The target is a cyanobacterial MpsC domain-containing protein, annotated as part of a Na+-translocating system that generates membrane potential.

Target sequence: MHSQIEDFSNLEMILAERIQCLFINQLGHQPKDIYCRLLDKKLTIVVENAITKPEKLLISAGYKEIVEKARNSIEKILQPQLKQIIEEVTTSKISNILFATHLDTNYVSVIALFANKYGSSFKQKG

Our starting binder is a nanobody: EVQLVESGGGVVQPGRSLRLSCAASGFTFSKSVMHWVRQAPGKGLEWIGNINPIEITNYNPSLKSLVTISRDDSTNTLYLQMNSLRAEDTAIYYCAREYFRPGSDDDGVLDYWGKGTLVTVSS

Co-folded model of the target and the binder:
């Protein structure tokens, strides 16, 4: 068994704090909890209570489809900012980010895949 | 004064295994992306793979089944395990540090290199 006990909880905590700040700064909304898990070349993020008060109002009034469209656009706008945060904290490049907003259950899930390009080109010192 | 010092090279018989070490100093090793690169006689540089601070590894697809990269942040040491060595694995093996740029789509730049350690696979 080649299991290593690596404690990434500090990085996971920093990621959760940075993502919470992203939600506050960009959406004016504080999620209940943000869970981040680094495992096996993947980062999984779950944001609880991710839906804002105005969005909840619209959903309850029967305008869920408008919220779905708005959320899709917001997530595309946030994707580069989230990529920057993850790469800064982990010192690791991301190849893909997948977003899913679950309006009925009020959470956001994110899967980020870590990968480097095959490095056949090297720039030696300057 | 970044320094990278490879060791563990030498003459080995085909089919054997060899582990190379790279001792690092002069920078925060535990926060750095590290690479192994080799150069066979008369050939260009060949990237072997890398490892980042969260121990995610990436490998040259042609070498993936033959090599394993690991790190020990408590001793500032990078390792390359090579298995089932063949004559074509004869090369100078270098460790190198990546200048990491978050958010950039550009390929990484290897800003500091060791002097290399020679591995000769000979029957």

The site includes the target's helical E87 and E88, loop residues T91 to K93, strand residue F114 and the loop from N116 onward. Numbering runs sequentially along each chain, not by an antibody scheme. Nothing here is measured; every structure and outcome is a prediction.

Problem: Would you expect F100H with P102Y to destabilise the complex?

Solution: Yes, it is likely greatly destabilised. In the starting design, our baseline, CDR3's F100 rests against target E87, T91, S92 and K93, and its P102 against target E87 and E88. The variant cannot be placed reliably, and we cannot separate the two effects.

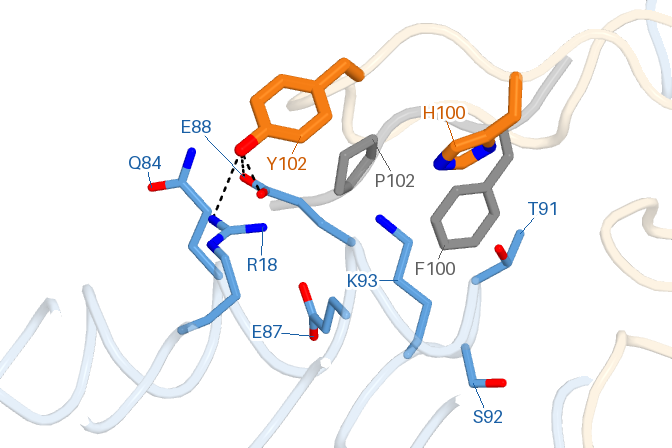
F100H and P102Y near target E87, E88 and T91 to K93, with old side chains gray, new ones orange and target residues blue. In every panel, a dashed line is a polar contact in that particular model; a bond that most other predictions lack is treated as absent in the text.

Problem: Does F100S cost us anything in binding?

Solution: Yes, much predicted binding is lost. No dependable pose emerges; presumably serine is too small to cover the surface beneath the phenyl ring.

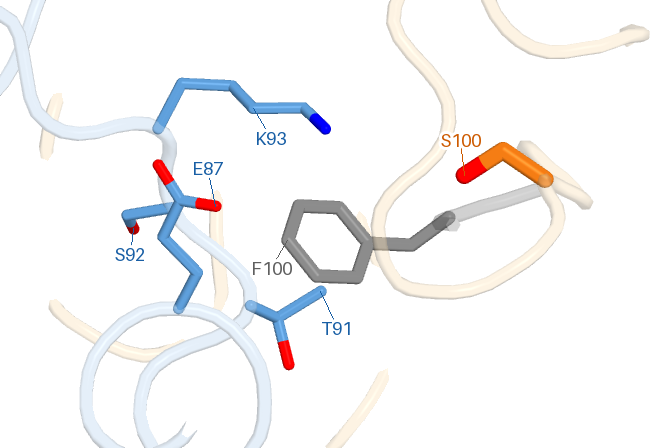
F100S beside target E87, T91, S92 and K93.

Problem: How does F100T fare against the baseline?

Solution: It is predicted to fare far worse, with no clear placement. Threonine's extra methyl group is apparently no substitute for a broad aromatic face.

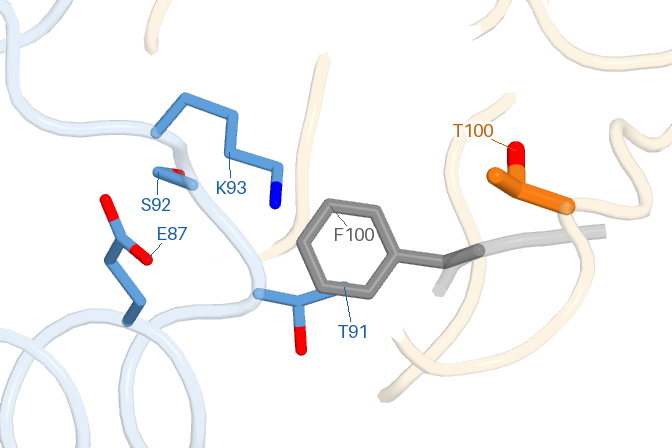
F100T beside target E87, T91, S92 and K93.

Problem: Will P102L with D107E let the binder engage more strongly?

Solution: No, far less strongly, by prediction. Binder D107 only grazes target S121, so suspicion falls on losing the proline, which touches the target helix and may stiffen CDR3. The uncertain pose cannot confirm this.

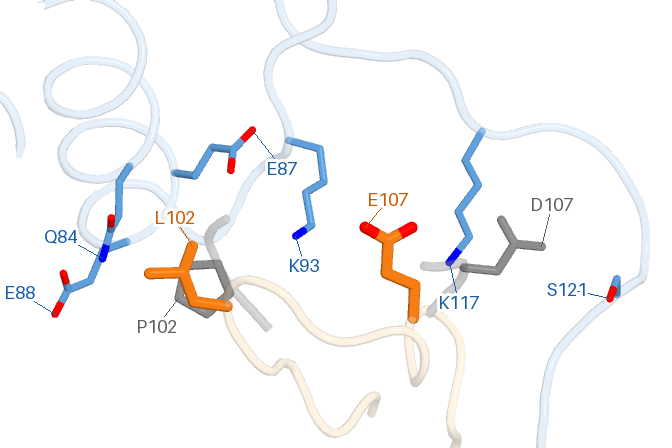
P102L and D107E with target E87, E88 and S121.

Problem: True or false: N52R with D111T would boost affinity.

Solution: False; predicted affinity falls steeply, and the pose is unresolved. CDR2's N52 hydrogen-bonds to target S92, whereas CDR3's D111 hardly reaches target K125. Arginine may be too long here, though neither mutation is tested alone.

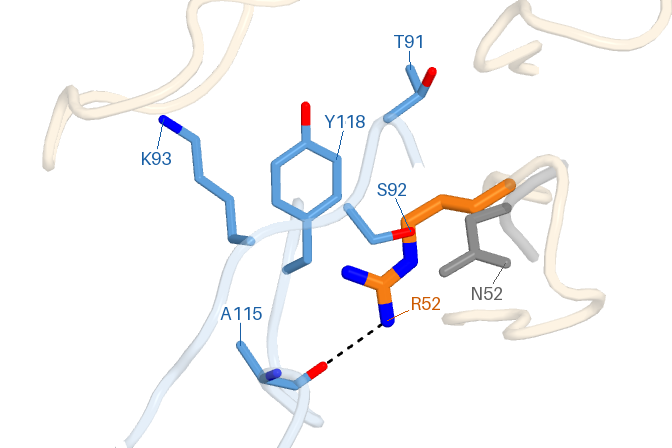
N52R near target T91, S92 and K93.

Problem: Is the variant with P102L and D111G expected to keep, gain or lose binding?

Solution: It is likely to lose a great deal, and has no trustworthy pose. Every proline replacement so far fares badly, suggesting that its fit against target E87 and E88 matters, but each comes with another mutation.

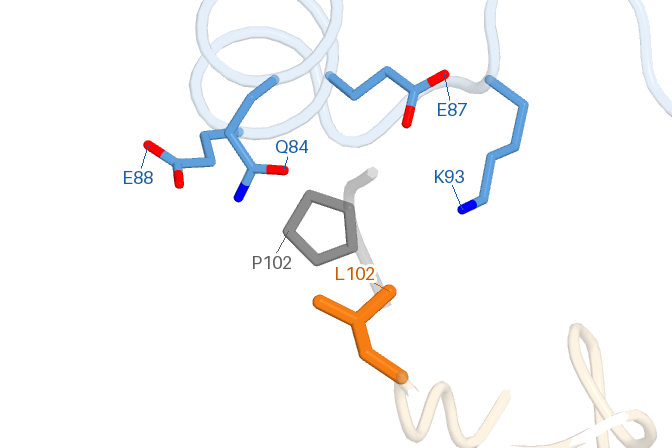
P102L, overlaid on the earlier pose, near target E87 and E88.

Problem: Would you expect N58K to destabilise the complex?

Solution: No, it is likely stabilised. CDR2's N58 touches only target N116, while the longer lysine lies along N116, K117 and Y118. Its neighbours seem to settle in too: target N116 gains packing from binder N50 and hydrogen bonds from binder N52 and the I56 backbone. This variant becomes the baseline.

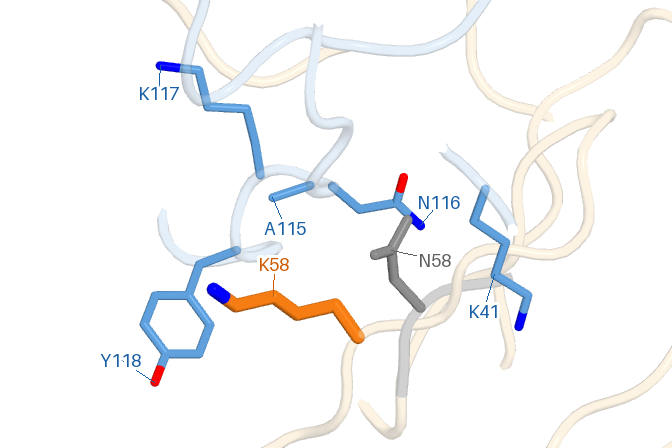
N58K beside target N116, K117 and Y118.

Problem: Does D107K cost us any binding?

Solution: Yes, the predicted loss is large. In the new baseline, binder D107 hydrogen-bonds to both the backbone and side chain of target S120. Lysine's side chain cannot accept hydrogen bonds and brings positive charge near target K117, which may explain why no convincing pose appears.

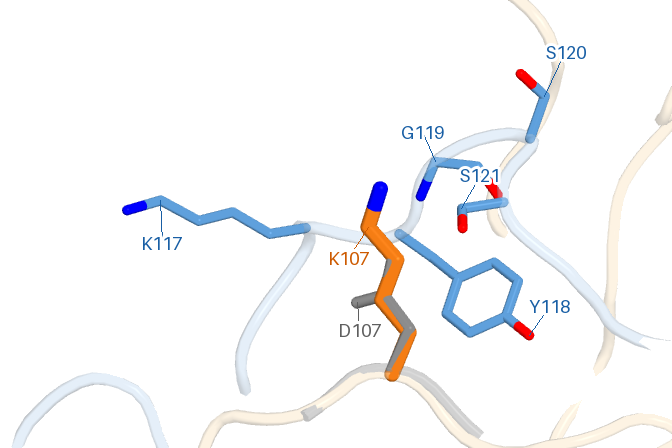
D107K beside target K117 to S121.

Problem: How does N50L with G103Y compare with the baseline?

Solution: Far worse in the prediction, with its placement unsettled. Binder N50 hydrogen-bonds to target N116, and the binder's G103 backbone to target E87. Leucine lacks the polar group and tyrosine may crowd the loop; either could be responsible.

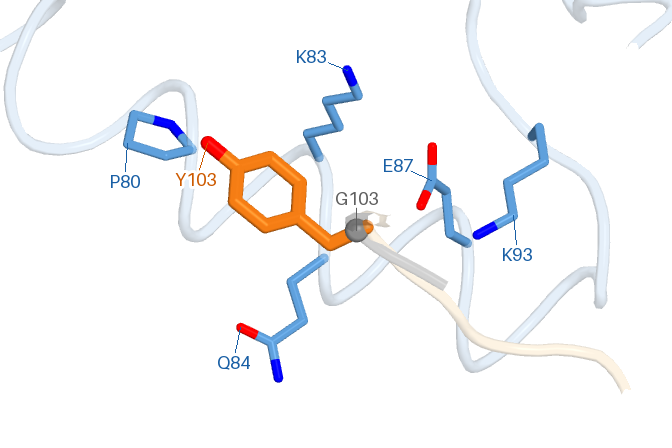
G103Y near target K83, Q84 and E87.

Problem: Will K58D with S104T let the binder engage more strongly?

Solution: No, it is expected to engage less strongly. Aspartate still touches target N116 and hydrogen-bonds to the K117 backbone, but gives up packing against K117 and Y118. Target N116 also loses binder N50's packing and N52's hydrogen bond. In CDR3, position 104 loses its backbone bond to target K93.

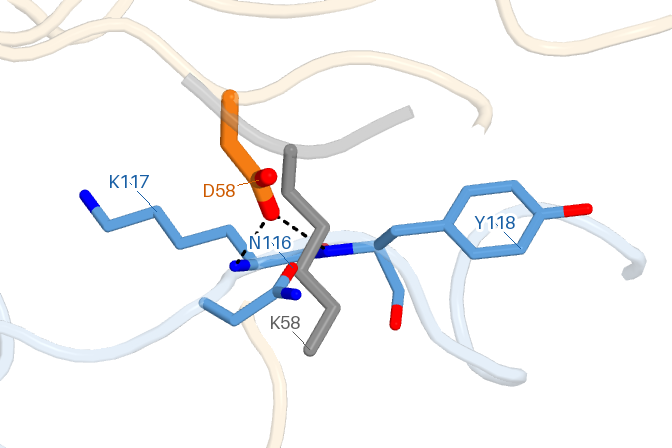
K58D beside target N116, K117 and Y118.

Problem: True or false: K58N with S104T would raise affinity.

Solution: False; predicted affinity goes down. Binder T104 keeps the bond to target K93, but N58 merely brushes target N116 and K117, and binder N50 and N52 lose their hydrogen bonds to N116. This roughly mirrors N58K, pointing to the lost lysine.

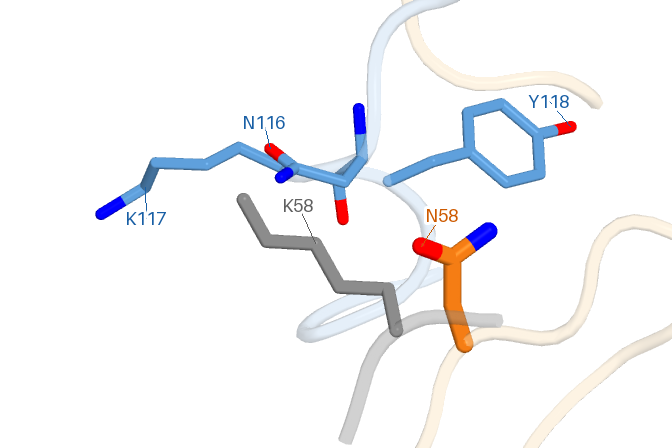
K58N beside target N116, K117 and Y118.

Problem: Should we expect I56Y with F100L to keep, gain or lose binding?

Solution: It is likely to lose heavily, and no reliable pose is found. Binder I56 nestles against target K41 and F114, where tyrosine may be too bulky. Leucine keeps position 100 hydrophobic but lacks the flat ring. We cannot apportion the loss.

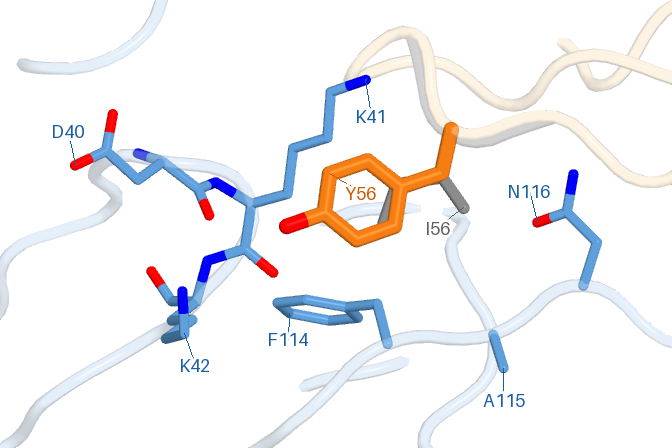
I56Y, overlaid on the earlier pose, near target K41, F114 and N116.

Problem: Would you expect E55G with S104T to destabilise the complex?

Solution: No, it is likely stabilised. CDR2's E55 has no lasting contact, glycine only skims target K41, and T104 retains the backbone bond to target K93, so contacts explain little. Removing a negative charge, which lies near target E6 in the starting design, may help. Both mutations join N58K in the baseline.

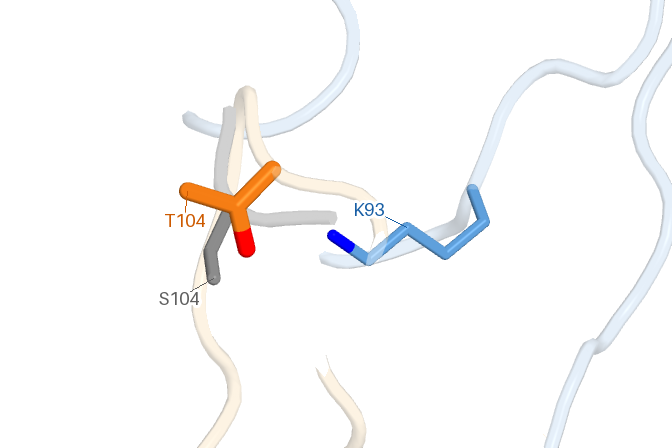
S104T beside target K93.

Problem: Does E98P with F100D cost us anything?

Solution: Yes, computed binding drops sharply, leaving the pose in doubt. CDR3's E98 leans on target Y118, and proline could distort the loop's base. Aspartate at 100 removes the ring and would put negative charge beside target E87. Both may contribute.

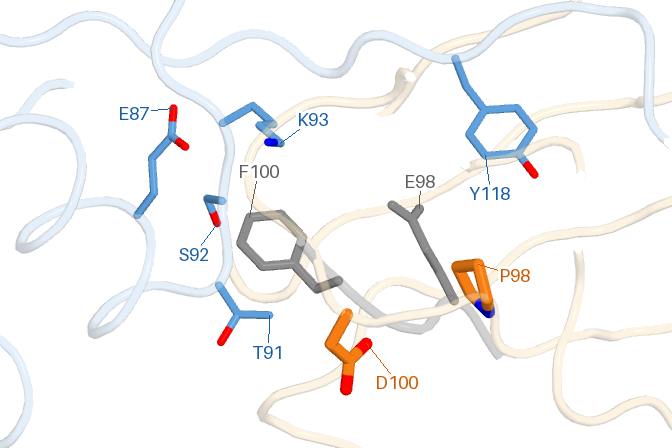
E98P and F100D, overlaid on the earlier pose, with target E87, K93 and Y118.

Problem: How does I54L with T104Q fare against the baseline?

Solution: It is predicted to fare better. In CDR2, leucine meets the same target residues as isoleucine, F8, L38, S92 and F114, perhaps fitting this largely hydrophobic patch more comfortably. Q104 keeps the backbone bond to target K93, and framework W113 gains a hydrogen bond to the target's K123 backbone. Neither mutation can take sole credit, and both enter the baseline.

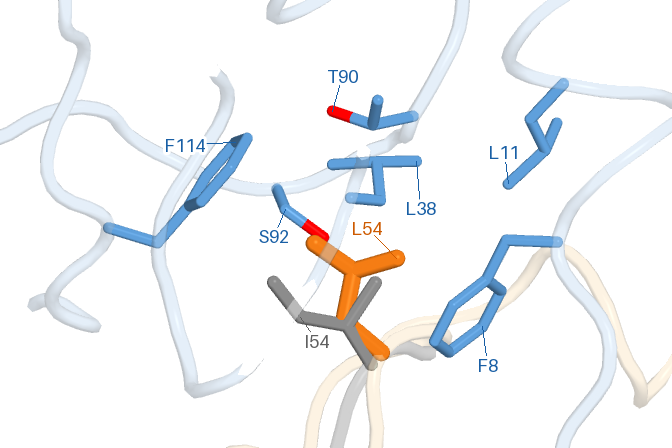
I54L among target F8, L38, S92 and F114.

Problem: Will D107K with L110K let the binder engage more strongly?

Solution: No, modelled engagement is far weaker, with no credible pose. Binder D107 contacts target Y118 and S120, and D107K is already unfavourable alone. Binder L110 lies against target F122, where a charge probably fits poorly, though its share is unknown.

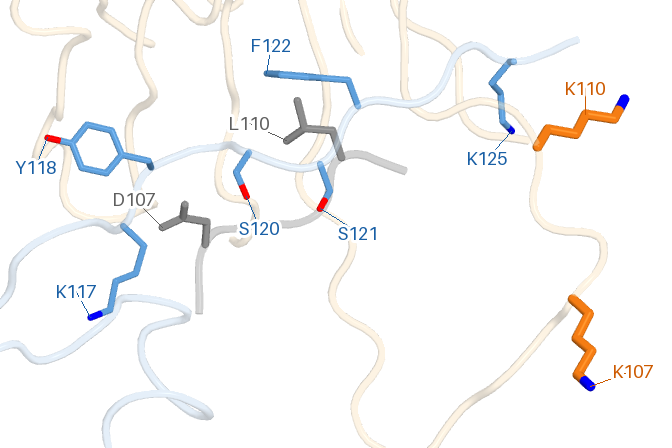
D107K and L110K, overlaid on the earlier pose, near target Y118, S120 and F122.

The best design carries I54L, E55G, N58K and S104Q, and is predicted to bind far better than the start.

Final sequence: EVQLVESGGGVVQPGRSLRLSCAASGFTFSKSVMHWVRQAPGKGLEWIGNINPLGITKYNPSLKSLVTISRDDSTNTLYLQMNSLRAEDTAIYYCAREYFRPGQDDDGVLDYWGKGTLVTVSS

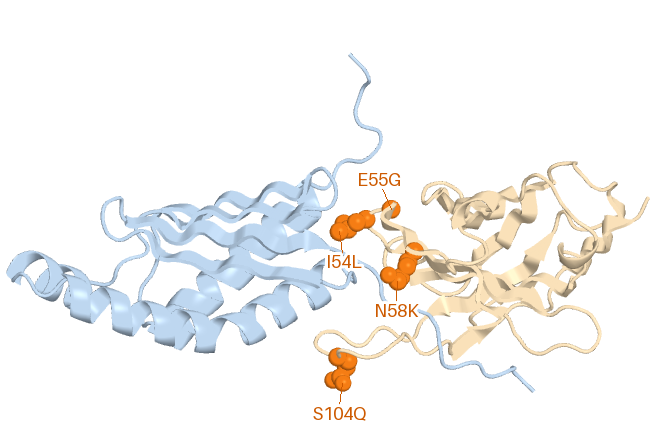
The final complex, with the target pale blue, the binder pale orange and side chains that differ from the start as orange spheres.

What, then, does this target want? In CDR2, the predictions favour leucine at 54 and isoleucine at 56 around target F114, asparagines at 50 and 52 bonding to target N116, and lysine at 58 reaching along target N116 to Y118. Glycine at 55 is favoured in combination.

In CDR3, they favour phenylalanine at 100, with proline and glycine at 102 and 103, around target E87, and aspartate at 107 for target S120. Position 104 bonds through its backbone and accommodates several polar side chains. Binder L110 and framework V37, L45, W47 and W113 give target F122 hydrophobic surroundings.

The predictions argue most clearly against small polar residues at 100 and lysine at 107. On the weaker evidence of paired mutations, they also discourage replacing P102, shortening K58, or putting bulkier residues at 50, 52, 56 or 103.